How does a small protein grip a helical surface where greasy side chains lie among charged and polar ones? A binder needs nonpolar groups for the first and well-placed polar groups for the second. The target here is a lysozyme inhibitor LprI family protein from Rosenbergiella collisarenosi; the binder is a nanobody. Everything below, structures and outcomes alike, comes from computer prediction; no assay has measured any of it.

Target sequence: MSHTDGYLGYLSCTEKVYQHSEHLLSVSLIDYRNKIEALGDRETVKFFNQNQQDWLNYRDSTCRYLSSSAIKGSDAYTHLYQLCILTENYNRIDFLNRPIPIS

Starting nanobody: QVQLQESGGGLVQAGGSLRLSCAASGSSSSLKIMGWYRQAPGKQRELVAVIKNEDTTYADSVKGRFTISRDNAKNTVYLQMDSLRPEDTAVYYCNALKDVISLDSYWGQGTQVTVSS

Modelled complex:
């Protein structure tokens, strides 16, 4: 980060934060899923699995839409897309870190 | 069906080392996310370490002492445990999530680790 030139530095930093957000999302996901499973209700697991799949579809469609102002294949497109994805990832990570309703 | 089998647990003195292994069988492809949990008597099961591709995450209590690694050719994940403390005493469970879309989750039976002071 510190020695990278301006625009290329922004692209590289964004990519690193994006990759880190994907990893943190995966960790939060596996831990949350396992906590849901521990409740012992298969229907609750099914509902969460569907919720996660719907969220992935929402994230991807949203970020394609918000990146559509840039020329596809350009560095600007990649930058906008990664910013959108990492933002949605951290929102989802916050959701997955909330206490699970017990009952 | 995927089955996970842990090995490598046992009794060790404080300051010692153990290496846990978790072999996956019945899988046609690599499992996306693998990790280790542990459960001490009377406590909730807690996440110890997770590996996805080459990215790793550790619980604060084990950071710097434990190392998770993976051998994709053997479908095996390892937990190298160094500088063991009595509070590391627990049953250690291997866990895997097949992928982030299906969310199929698999658990091993667990292996006991006992650290004597």
């Amino acid at each position: 980060m510190s020695h990278t030139d301006g625009y290329l530095g922004y692209l590289s930093c964004t990519e690193k934060v994006y990759q880190h957000s994907e990893h943190l999302l995966s960790v939060s996901l596996i831990d949350y899923r396992n906590k849901i499973e521990a409740l012992g209700d298969r229907e609750t697991v099914k509902f969460f699995n569907q919720n996660q799949q719907d969220w992935l579809n929402y994230r991807d469609s949203t970020c394609r839409y918000l990146s559509s102002s840039a020329i596809k294949g350009s560095d600007a497109y990649t930058h906008l897309y990664q910013l959108c994805i990492l933002t949605e990832n951290y929102n989802r990570i916050d959701f997955l870190n909330r206490p699970i309703p017990i009952s | 069906q995927v089955q996970l089998q842990e090995s490598g647990g046992g009794l060790v003195q404080a300051g010692g080392s153990l290496r846990l292994s978790c072999a996956a069988s019945g899988s046609s492809s690599s499992l996306k996310i693998m990790g280790w949990y542990r459960q001490a008597p009377g406590k909730q099961r807690e996440l110890v370490a997770v590996i996805k591709n080459e990215d790793t995450t550790y619980a604060d209590s084990v950071k710097g002492r434990f190392t998770i690694s993976r051998d994709n050719a053997k479908n095996t994940v390892y937990l190298q445990m160094d500088s063991l403390r009595p509070e590391d005493t627990a049953v250690y469970y291997c866990n895997a999530l097949k992928d982030v879309i299906s969310l199929d989750s698999y658990w091993g039976q667990g292996t006991q680790v006992t650290v004597s002071s």

Residues are numbered sequentially along each chain. The target's site includes L29, I30 and L56, with K16, E22, H23, R33 and E37 among them. The starting nanobody has no reliably modelled placement here. Each round tests a change to the incumbent, the best design so far.

Round 1: S105L

S105 sits in CDR3, the nanobody's third binding loop. With the start's placement unsettled, no contact can be assigned to it. Can you tell me whether binding gets worse or better with S105L?

Prediction: Better, most likely. L105 now rests against the target's R33, N34 and E37. Leucine offers more nonpolar surface than serine, which probably helps. S105L joins the incumbent.

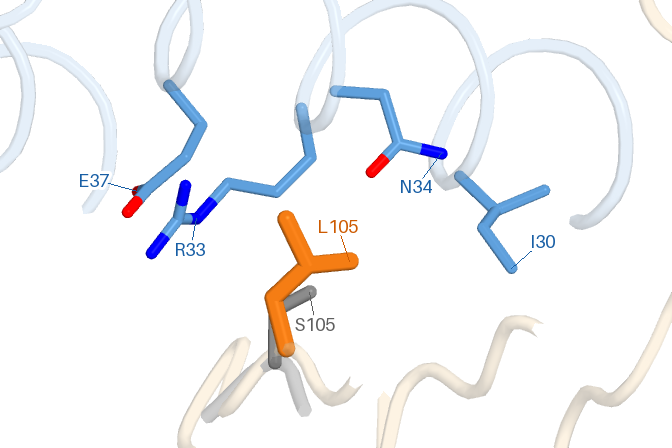
S105L in close-up, with the old side chain gray, the new one orange and target residues I30, R33, N34 and E37 blue. Dashes in these pictures mark polar contacts in a single prediction; the text counts only contacts that most of the models share.

Round 2: L97I + I101H + L105T

All three residues are in CDR3. L97 lies against the target's L29, I30 and R33, I101 makes a backbone hydrogen bond to Q53, and L105 covers R33, N34 and E37. Does the binder attach better than before after this triple substitution?

Prediction: No, it attaches far less well. The model no longer settles on a placement, so none of these contacts can be relied on. Threonine is smaller and more polar than leucine, a possible factor, but the round cannot separate the three changes. The incumbent stays.

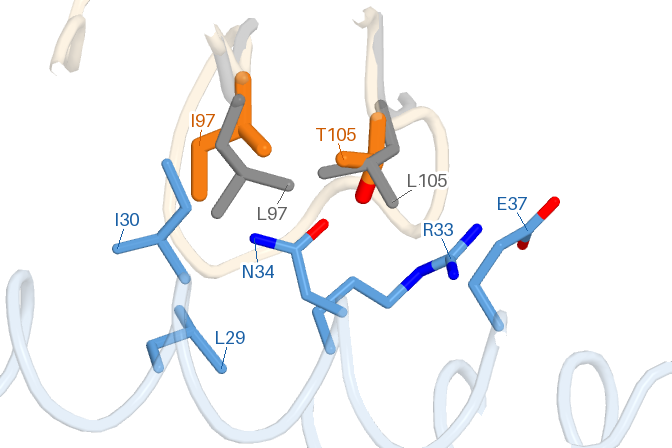
L97I and L105T laid onto the earlier design's pose, with target residues L29, I30, R33, N34 and E37.

Round 3: L105F

L105 still touches R33, N34 and E37 of the target. Is it true that L105F would leave binding unaffected?

Prediction: No, binding would drop. F105 has no dependable modelled contacts. Phenylalanine is nonpolar too, so the likelier problem is its bulk or shape. The incumbent keeps L105.

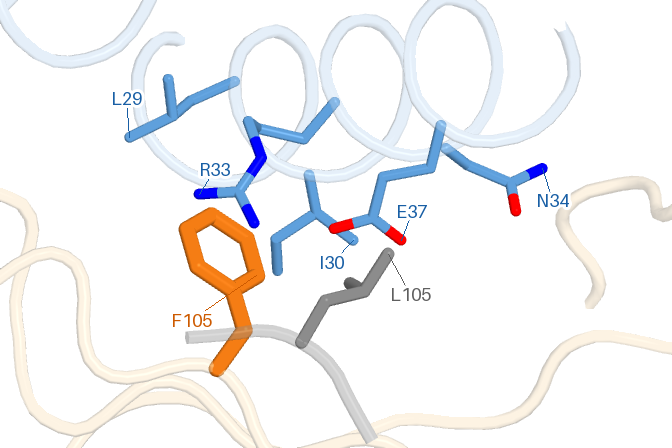
L105F in close-up, with target residues L29, I30, R33, N34 and E37.

Round 4: K52L

K52, in the second binding loop, CDR2, hydrogen-bonds to the target's S26 and lies against it. Predict the direction in which K52L shifts affinity.

Prediction: Downward; affinity likely drops. L52 touches H23 instead, while L97 loses R33 and L103 loses F48. Leucine's side chain cannot hydrogen-bond, which may explain part of the loss. K52 remains in the incumbent.

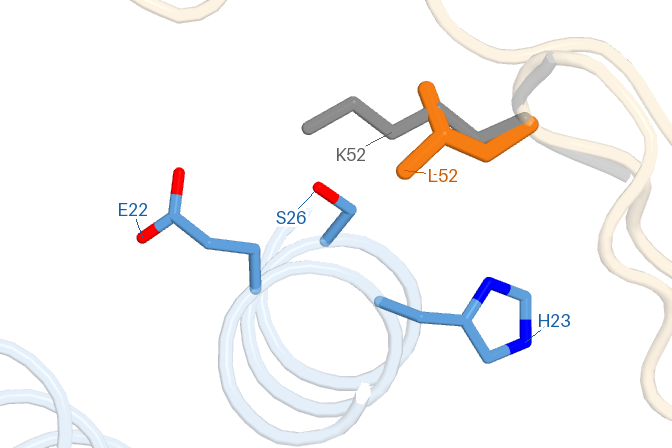
K52L in close-up, with target residues E22, H23 and S26.

Round 5: D55F

D55, also in CDR2, sits against the target's H23. Does the D55F substitution make binding worse or better?

Prediction: Better, most likely. F55 covers both Q19 and H23, although V50 loses I30 and T56 loses a backbone hydrogen bond to H23. The larger aromatic surface plausibly suits the histidine better than a small acid does. D55F is carried forward.

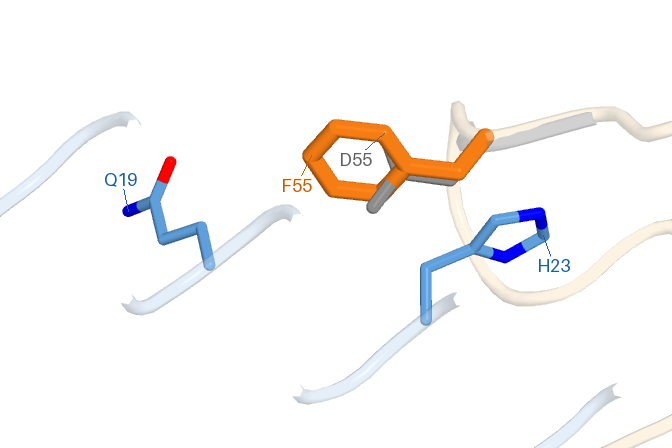
D55F in close-up, with target residues Q19 and H23.

Round 6: A96L

A96, in CDR3, only grazes the target's I30. Could you say whether the binder attaches better after A96L?

Prediction: Yes, it attaches better. Yet L96 itself has no steady contact with the target. Instead, framework residue Y37 gains contact with I30 and N34 and a hydrogen bond to the backbone of D31. It gives up its hydrogen bond to N34, as does N95, and K52 leaves S26. The contacts do not show how L96 brings this about. The incumbent now includes A96L.

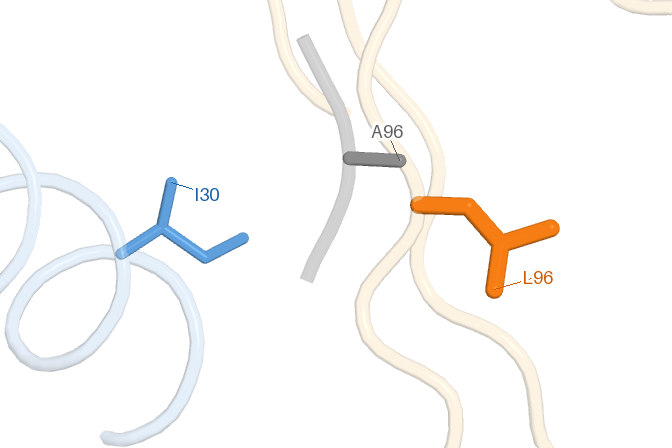
A96L in close-up, with target residue I30.

Round 7: F55G

F55 now lies against Q19, H20 and H23 of the target. Would F55G leave binding unaffected?

Prediction: No, binding would drop, and by a large margin. The nanobody loses its reliable modelled placement. Glycine has no side chain to replace the aromatic surface, the likely reason. F55 stays.

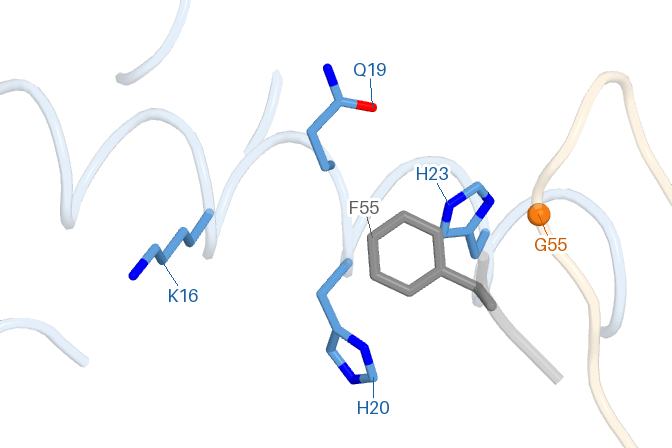
F55G in close-up, with target residues K16, Q19, H20 and H23.

Round 8: F55G + V100I + I101S

F55 keeps its Q19, H20 and H23 contacts in the incumbent. In CDR3, V100 touches the target's L29 and I101 touches L56. Which way does this combination shift affinity?

Prediction: Downward; affinity likely drops a long way. G55 only brushes H23 and S101 only brushes Q53 and L56, while I100 reaches L29 and L56. Y37 regains N34 but loses I30 and its hydrogen bonds to D31; V50 gains I30 and K52 a hydrogen bond to S26. The missing aromatic is a likely contributor, given Round 7, but the other two changes are not tested separately here. The incumbent is unchanged.

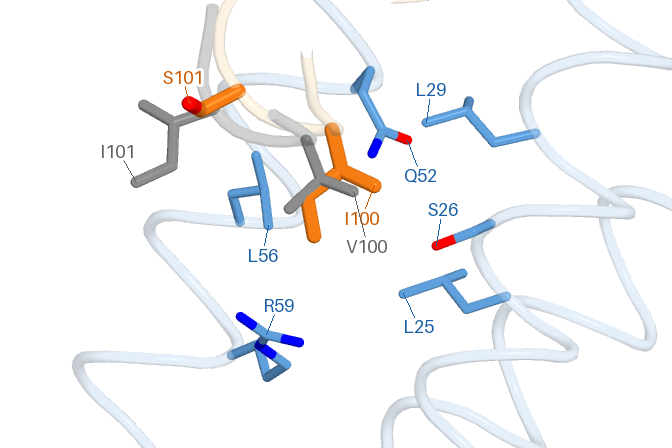
V100I and I101S in close-up, with target residues L25, S26, L29, Q52, L56 and R59.

Round 9: I101S + L103V

Both residues are in CDR3. I101 rests on the target's L56; L103 covers L29, N49 and Q52 and makes a backbone hydrogen bond to R33. Does binding get worse or better with the pair?

Prediction: Better, most likely. S101 merely grazes Q53 and L56. V103 keeps its backbone bond, N49 and Q52, but not L29. Elsewhere, L97 gains L29 and V100 gains a backbone hydrogen bond to Q52. Those gains may compensate for the smaller side chains, though credit cannot be divided between the substitutions. Both enter the incumbent.

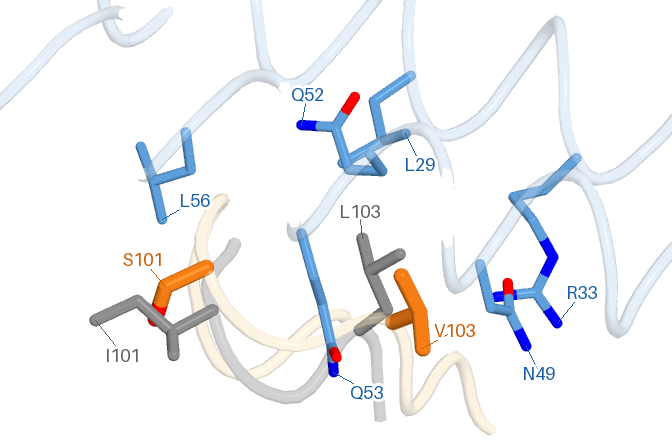
I101S and L103V in close-up, with target residues L29, R33, N49, Q52, Q53 and L56.

Round 10: L105T

L105 now lies against the target's I30 and R33. Does the binder attach better with L105T?

Prediction: No, it attaches far less well. T105 barely reaches R33, and neighbouring W107 loses N34 and its hydrogen bond to E37. Threonine probably offers too little nonpolar surface for I30. L105 is retained.

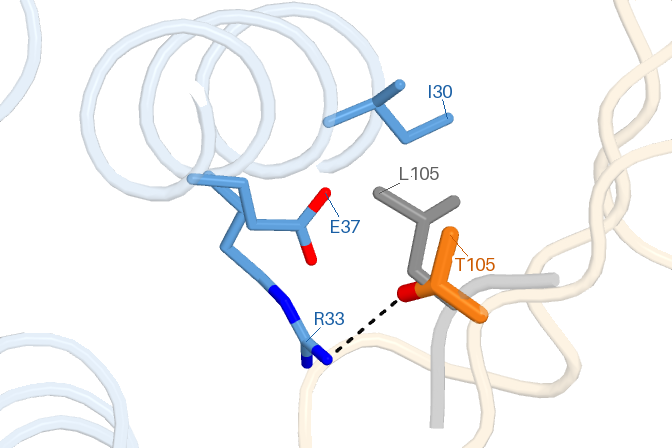
L105T in close-up, with target residues I30, R33 and E37.

Round 11: T57I

T57, in CDR2, hydrogen-bonds to the target's H23 and touches V27. Would T57I leave binding unaffected?

Prediction: No, binding would drop sharply. I57 touches H23, L24 and V27, so it gains nonpolar contact, but its side chain cannot hydrogen-bond. That loss is a plausible cause; E54 also loses its salt bridge with K16, and F55 loses H20. The incumbent keeps T57.

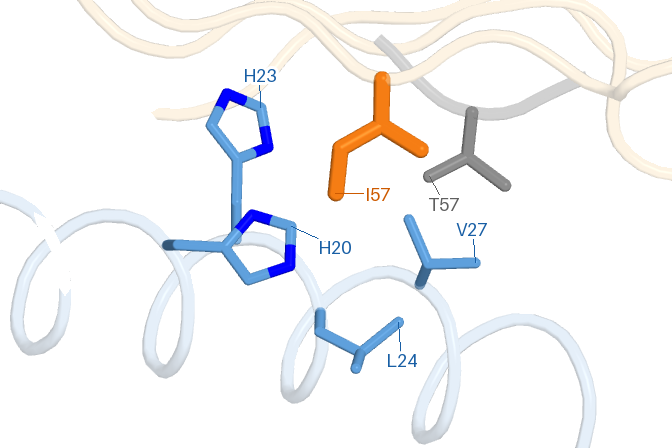
T57I in close-up, with target residues H20, H23, L24 and V27.

Round 12: S101I + V103L + L105N

S101 grazes the target's Q53 and L56. V103 touches N49 and Q52 and bonds to R33 through its backbone, while L105 covers I30 and R33. Which way does affinity move?

Prediction: Downward; affinity likely drops greatly. No dependable placement survives for any of the three. Polar asparagine is a poor match for leucine's nonpolar role at 105, a likely contributor, but the changes are not separated. The incumbent stands.

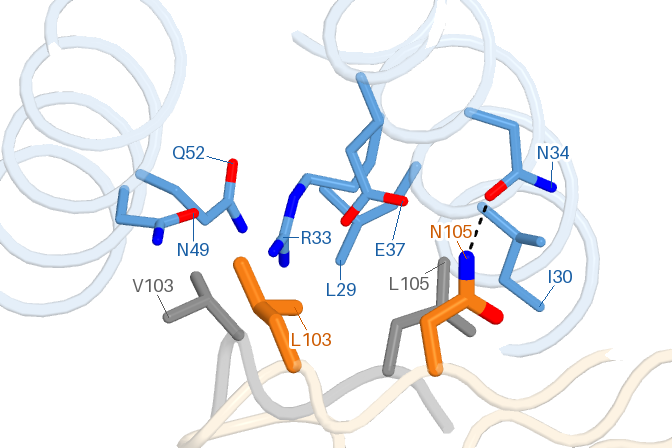
V103L and L105N in close-up, with target residues L29, I30, R33, N34, E37, N49 and Q52.

Round 13: K52R + V100I + V103L

K52 now lies against the target's E22 and H23. V100 touches L25 and S26 and has a backbone hydrogen bond to Q52; V103 has the contacts described in Round 12. Is the triple substitution worse or better for binding?

Prediction: Better, most likely. R52 keeps E22 and H23 and adds a hydrogen bond to Q19. I100 moves to L29 and L56, keeping its backbone bond. L103 covers L29, R33, F48, N49 and Q52, also keeping its backbone bond. The E54 salt bridge to K16 and L97's contact with L29 disappear. Larger nonpolar side chains may help, but the shares are unknown. All three are carried forward.

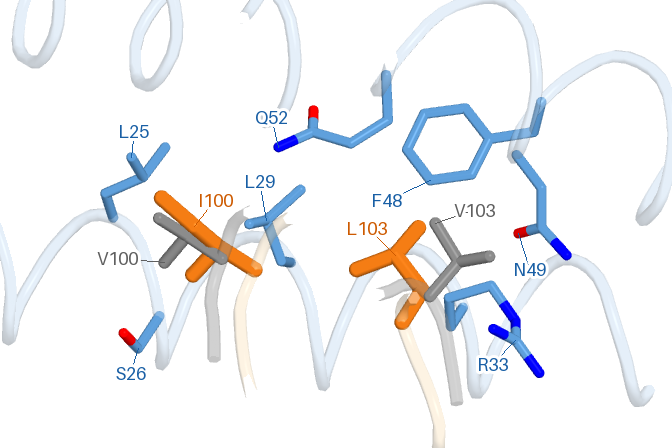
V100I and V103L in close-up, with target residues L25, S26, L29, R33, F48, N49 and Q52.

Round 14: R52Q + F55G + S101T

R52 hydrogen-bonds to the target's Q19 and touches E22 and H23; F55 covers Q19, H20 and H23; S101 grazes Q53 and L56. Does the binder attach better afterwards?

Prediction: No, it attaches much less well. Q52 touches H23 and hydrogen-bonds to S26, G55 only skims H23, and T101 grazes the same residues as S101. L103 loses F48. Losing the aromatic at 55 again looks a likely contributor, though it is not isolated here. The incumbent remains.

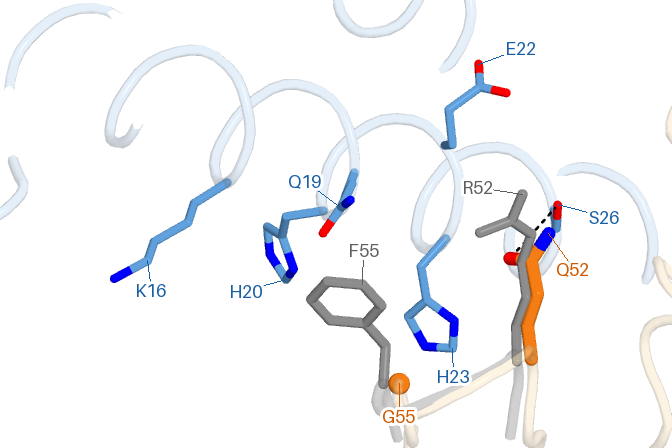
R52Q and F55G in close-up, with target residues K16, Q19, H20, E22, H23 and S26.

Round 15: R52T

R52 has the same Q19, E22 and H23 contacts as before. Is it true that R52T leaves binding unaffected?

Prediction: Yes, essentially unaffected. T52 hydrogen-bonds to H23. One polar contact may stand in for another, despite the lost charge. With no gain predicted, the incumbent keeps R52.

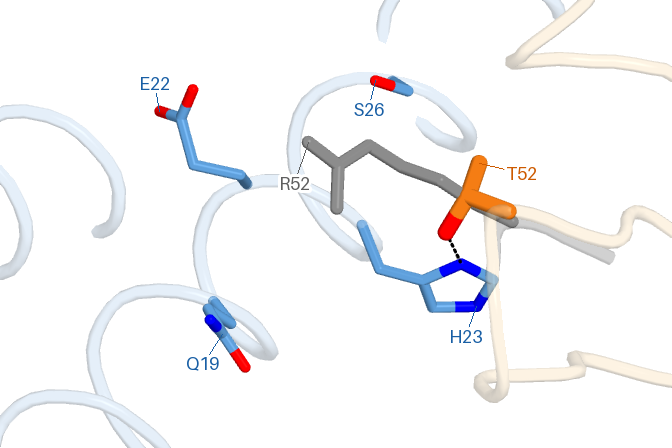
R52T in close-up, with target residues Q19, E22, H23 and S26.

Round 16: I33L + N95Q

I33, in the first binding loop, CDR1, touches the target's S26; N95, in CDR3, grazes I30. In which direction does the pair shift affinity?

Prediction: Downward; affinity likely drops. L33 still touches S26, and Q95 rests on I30. E54 regains its salt bridge with K16, L97 gains S26 and W107 gains I30. However, Y37 loses N34 and its hydrogen bond to the backbone of D31, and R45 loses a backbone hydrogen bond to N34. Those polar losses may outweigh the gains; neither substitution can be blamed alone. The incumbent stays.

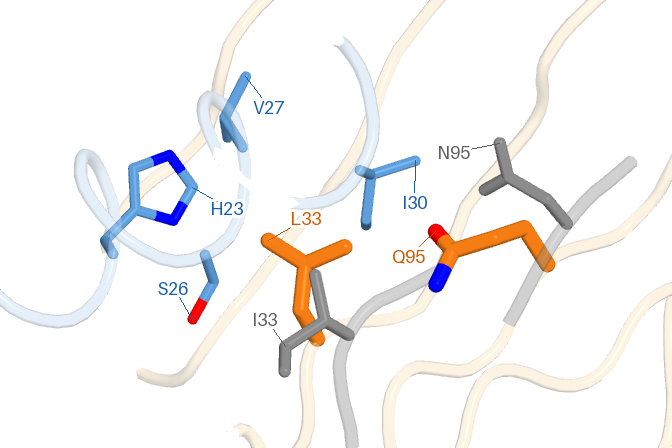
I33L and N95Q in close-up, with target residues H23, S26, V27 and I30.

Round 17: L97V

L97 rests on the target's I30. Does L97V make binding worse or better?

Prediction: Worse, most likely, and by a wide margin. V97 still touches I30, but I100 loses L56 and its backbone hydrogen bond to Q52. The smaller valine may support the loop less well. L97 is kept.

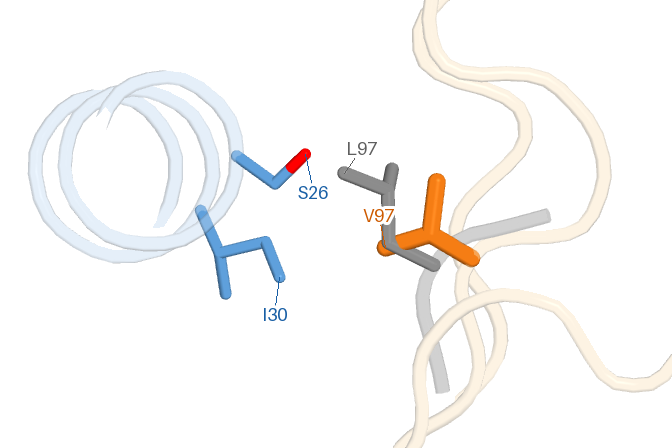
L97V in close-up, with target residues S26 and I30.

Round 18: V50L + R52Y + T56A

All three are in CDR2. V50 touches the target's V27, R52 has its Q19, E22 and H23 contacts, and T56 grazes H23. Does the binder attach better after the change?

Prediction: No, it attaches less well. L50 reaches V27 and I30, Y52 keeps only H23, and A56 still grazes H23. I33 gains I30, L97 gains S26, and E54 regains K16. The contacts do not clearly explain the drop, especially as R52T was neutral. The incumbent is unchanged.

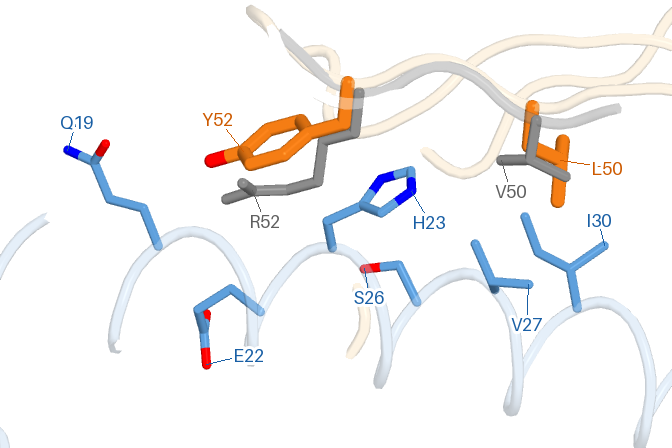
V50L and R52Y in close-up, with target residues Q19, E22, H23, S26, V27 and I30.

What this target wants

The best design overall is the one from Round 13, predicted to be far better than the start.

Final nanobody: QVQLQESGGGLVQAGGSLRLSCAASGSSSSLKIMGWYRQAPGKQRELVAVIRNEFTTYADSVKGRFTISRDNAKNTVYLQMDSLRPEDTAVYYCNLLKDISSLDLYWGQGTQVTVSS

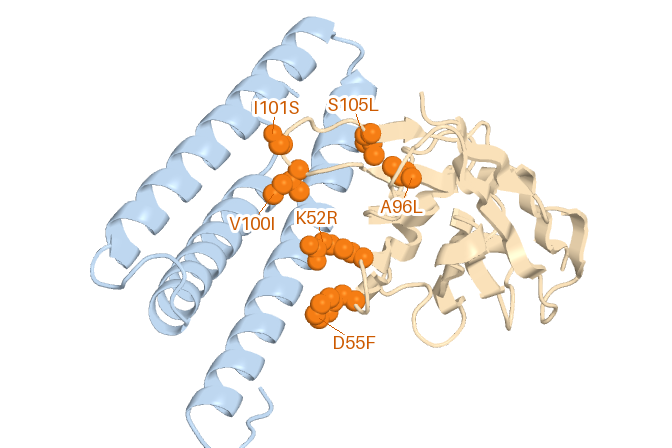
The whole final complex, target pale blue and binder pale orange, with side chains that differ from the start shown as orange spheres.

The predictions favor leucine at binder position 105, against the target's I30 and R33: serine, threonine and phenylalanine all fare worse there, and asparagine fails in company. Position 55 wants an aromatic over Q19, H20 and H23; avoid glycine. Keep T57, which pairs a hydrogen bond to H23 with contact to V27, and L97, since even valine is costly.

Position 52 is more forgiving. Arginine and threonine look equivalent, while leucine in place of lysine hurts. Isoleucine at 100 and leucine at 103 serve the L29 and L56 region in the final model, but their gains came in combination. L96 helps without a steady contact of its own. Framework residues Y37, R45 and W107 add polar contacts around D31, N34 and E37 that are worth preserving. Broadly, the predictions favor fitted nonpolar side chains at the center, with hydrogen-bonding groups kept where the target is polar.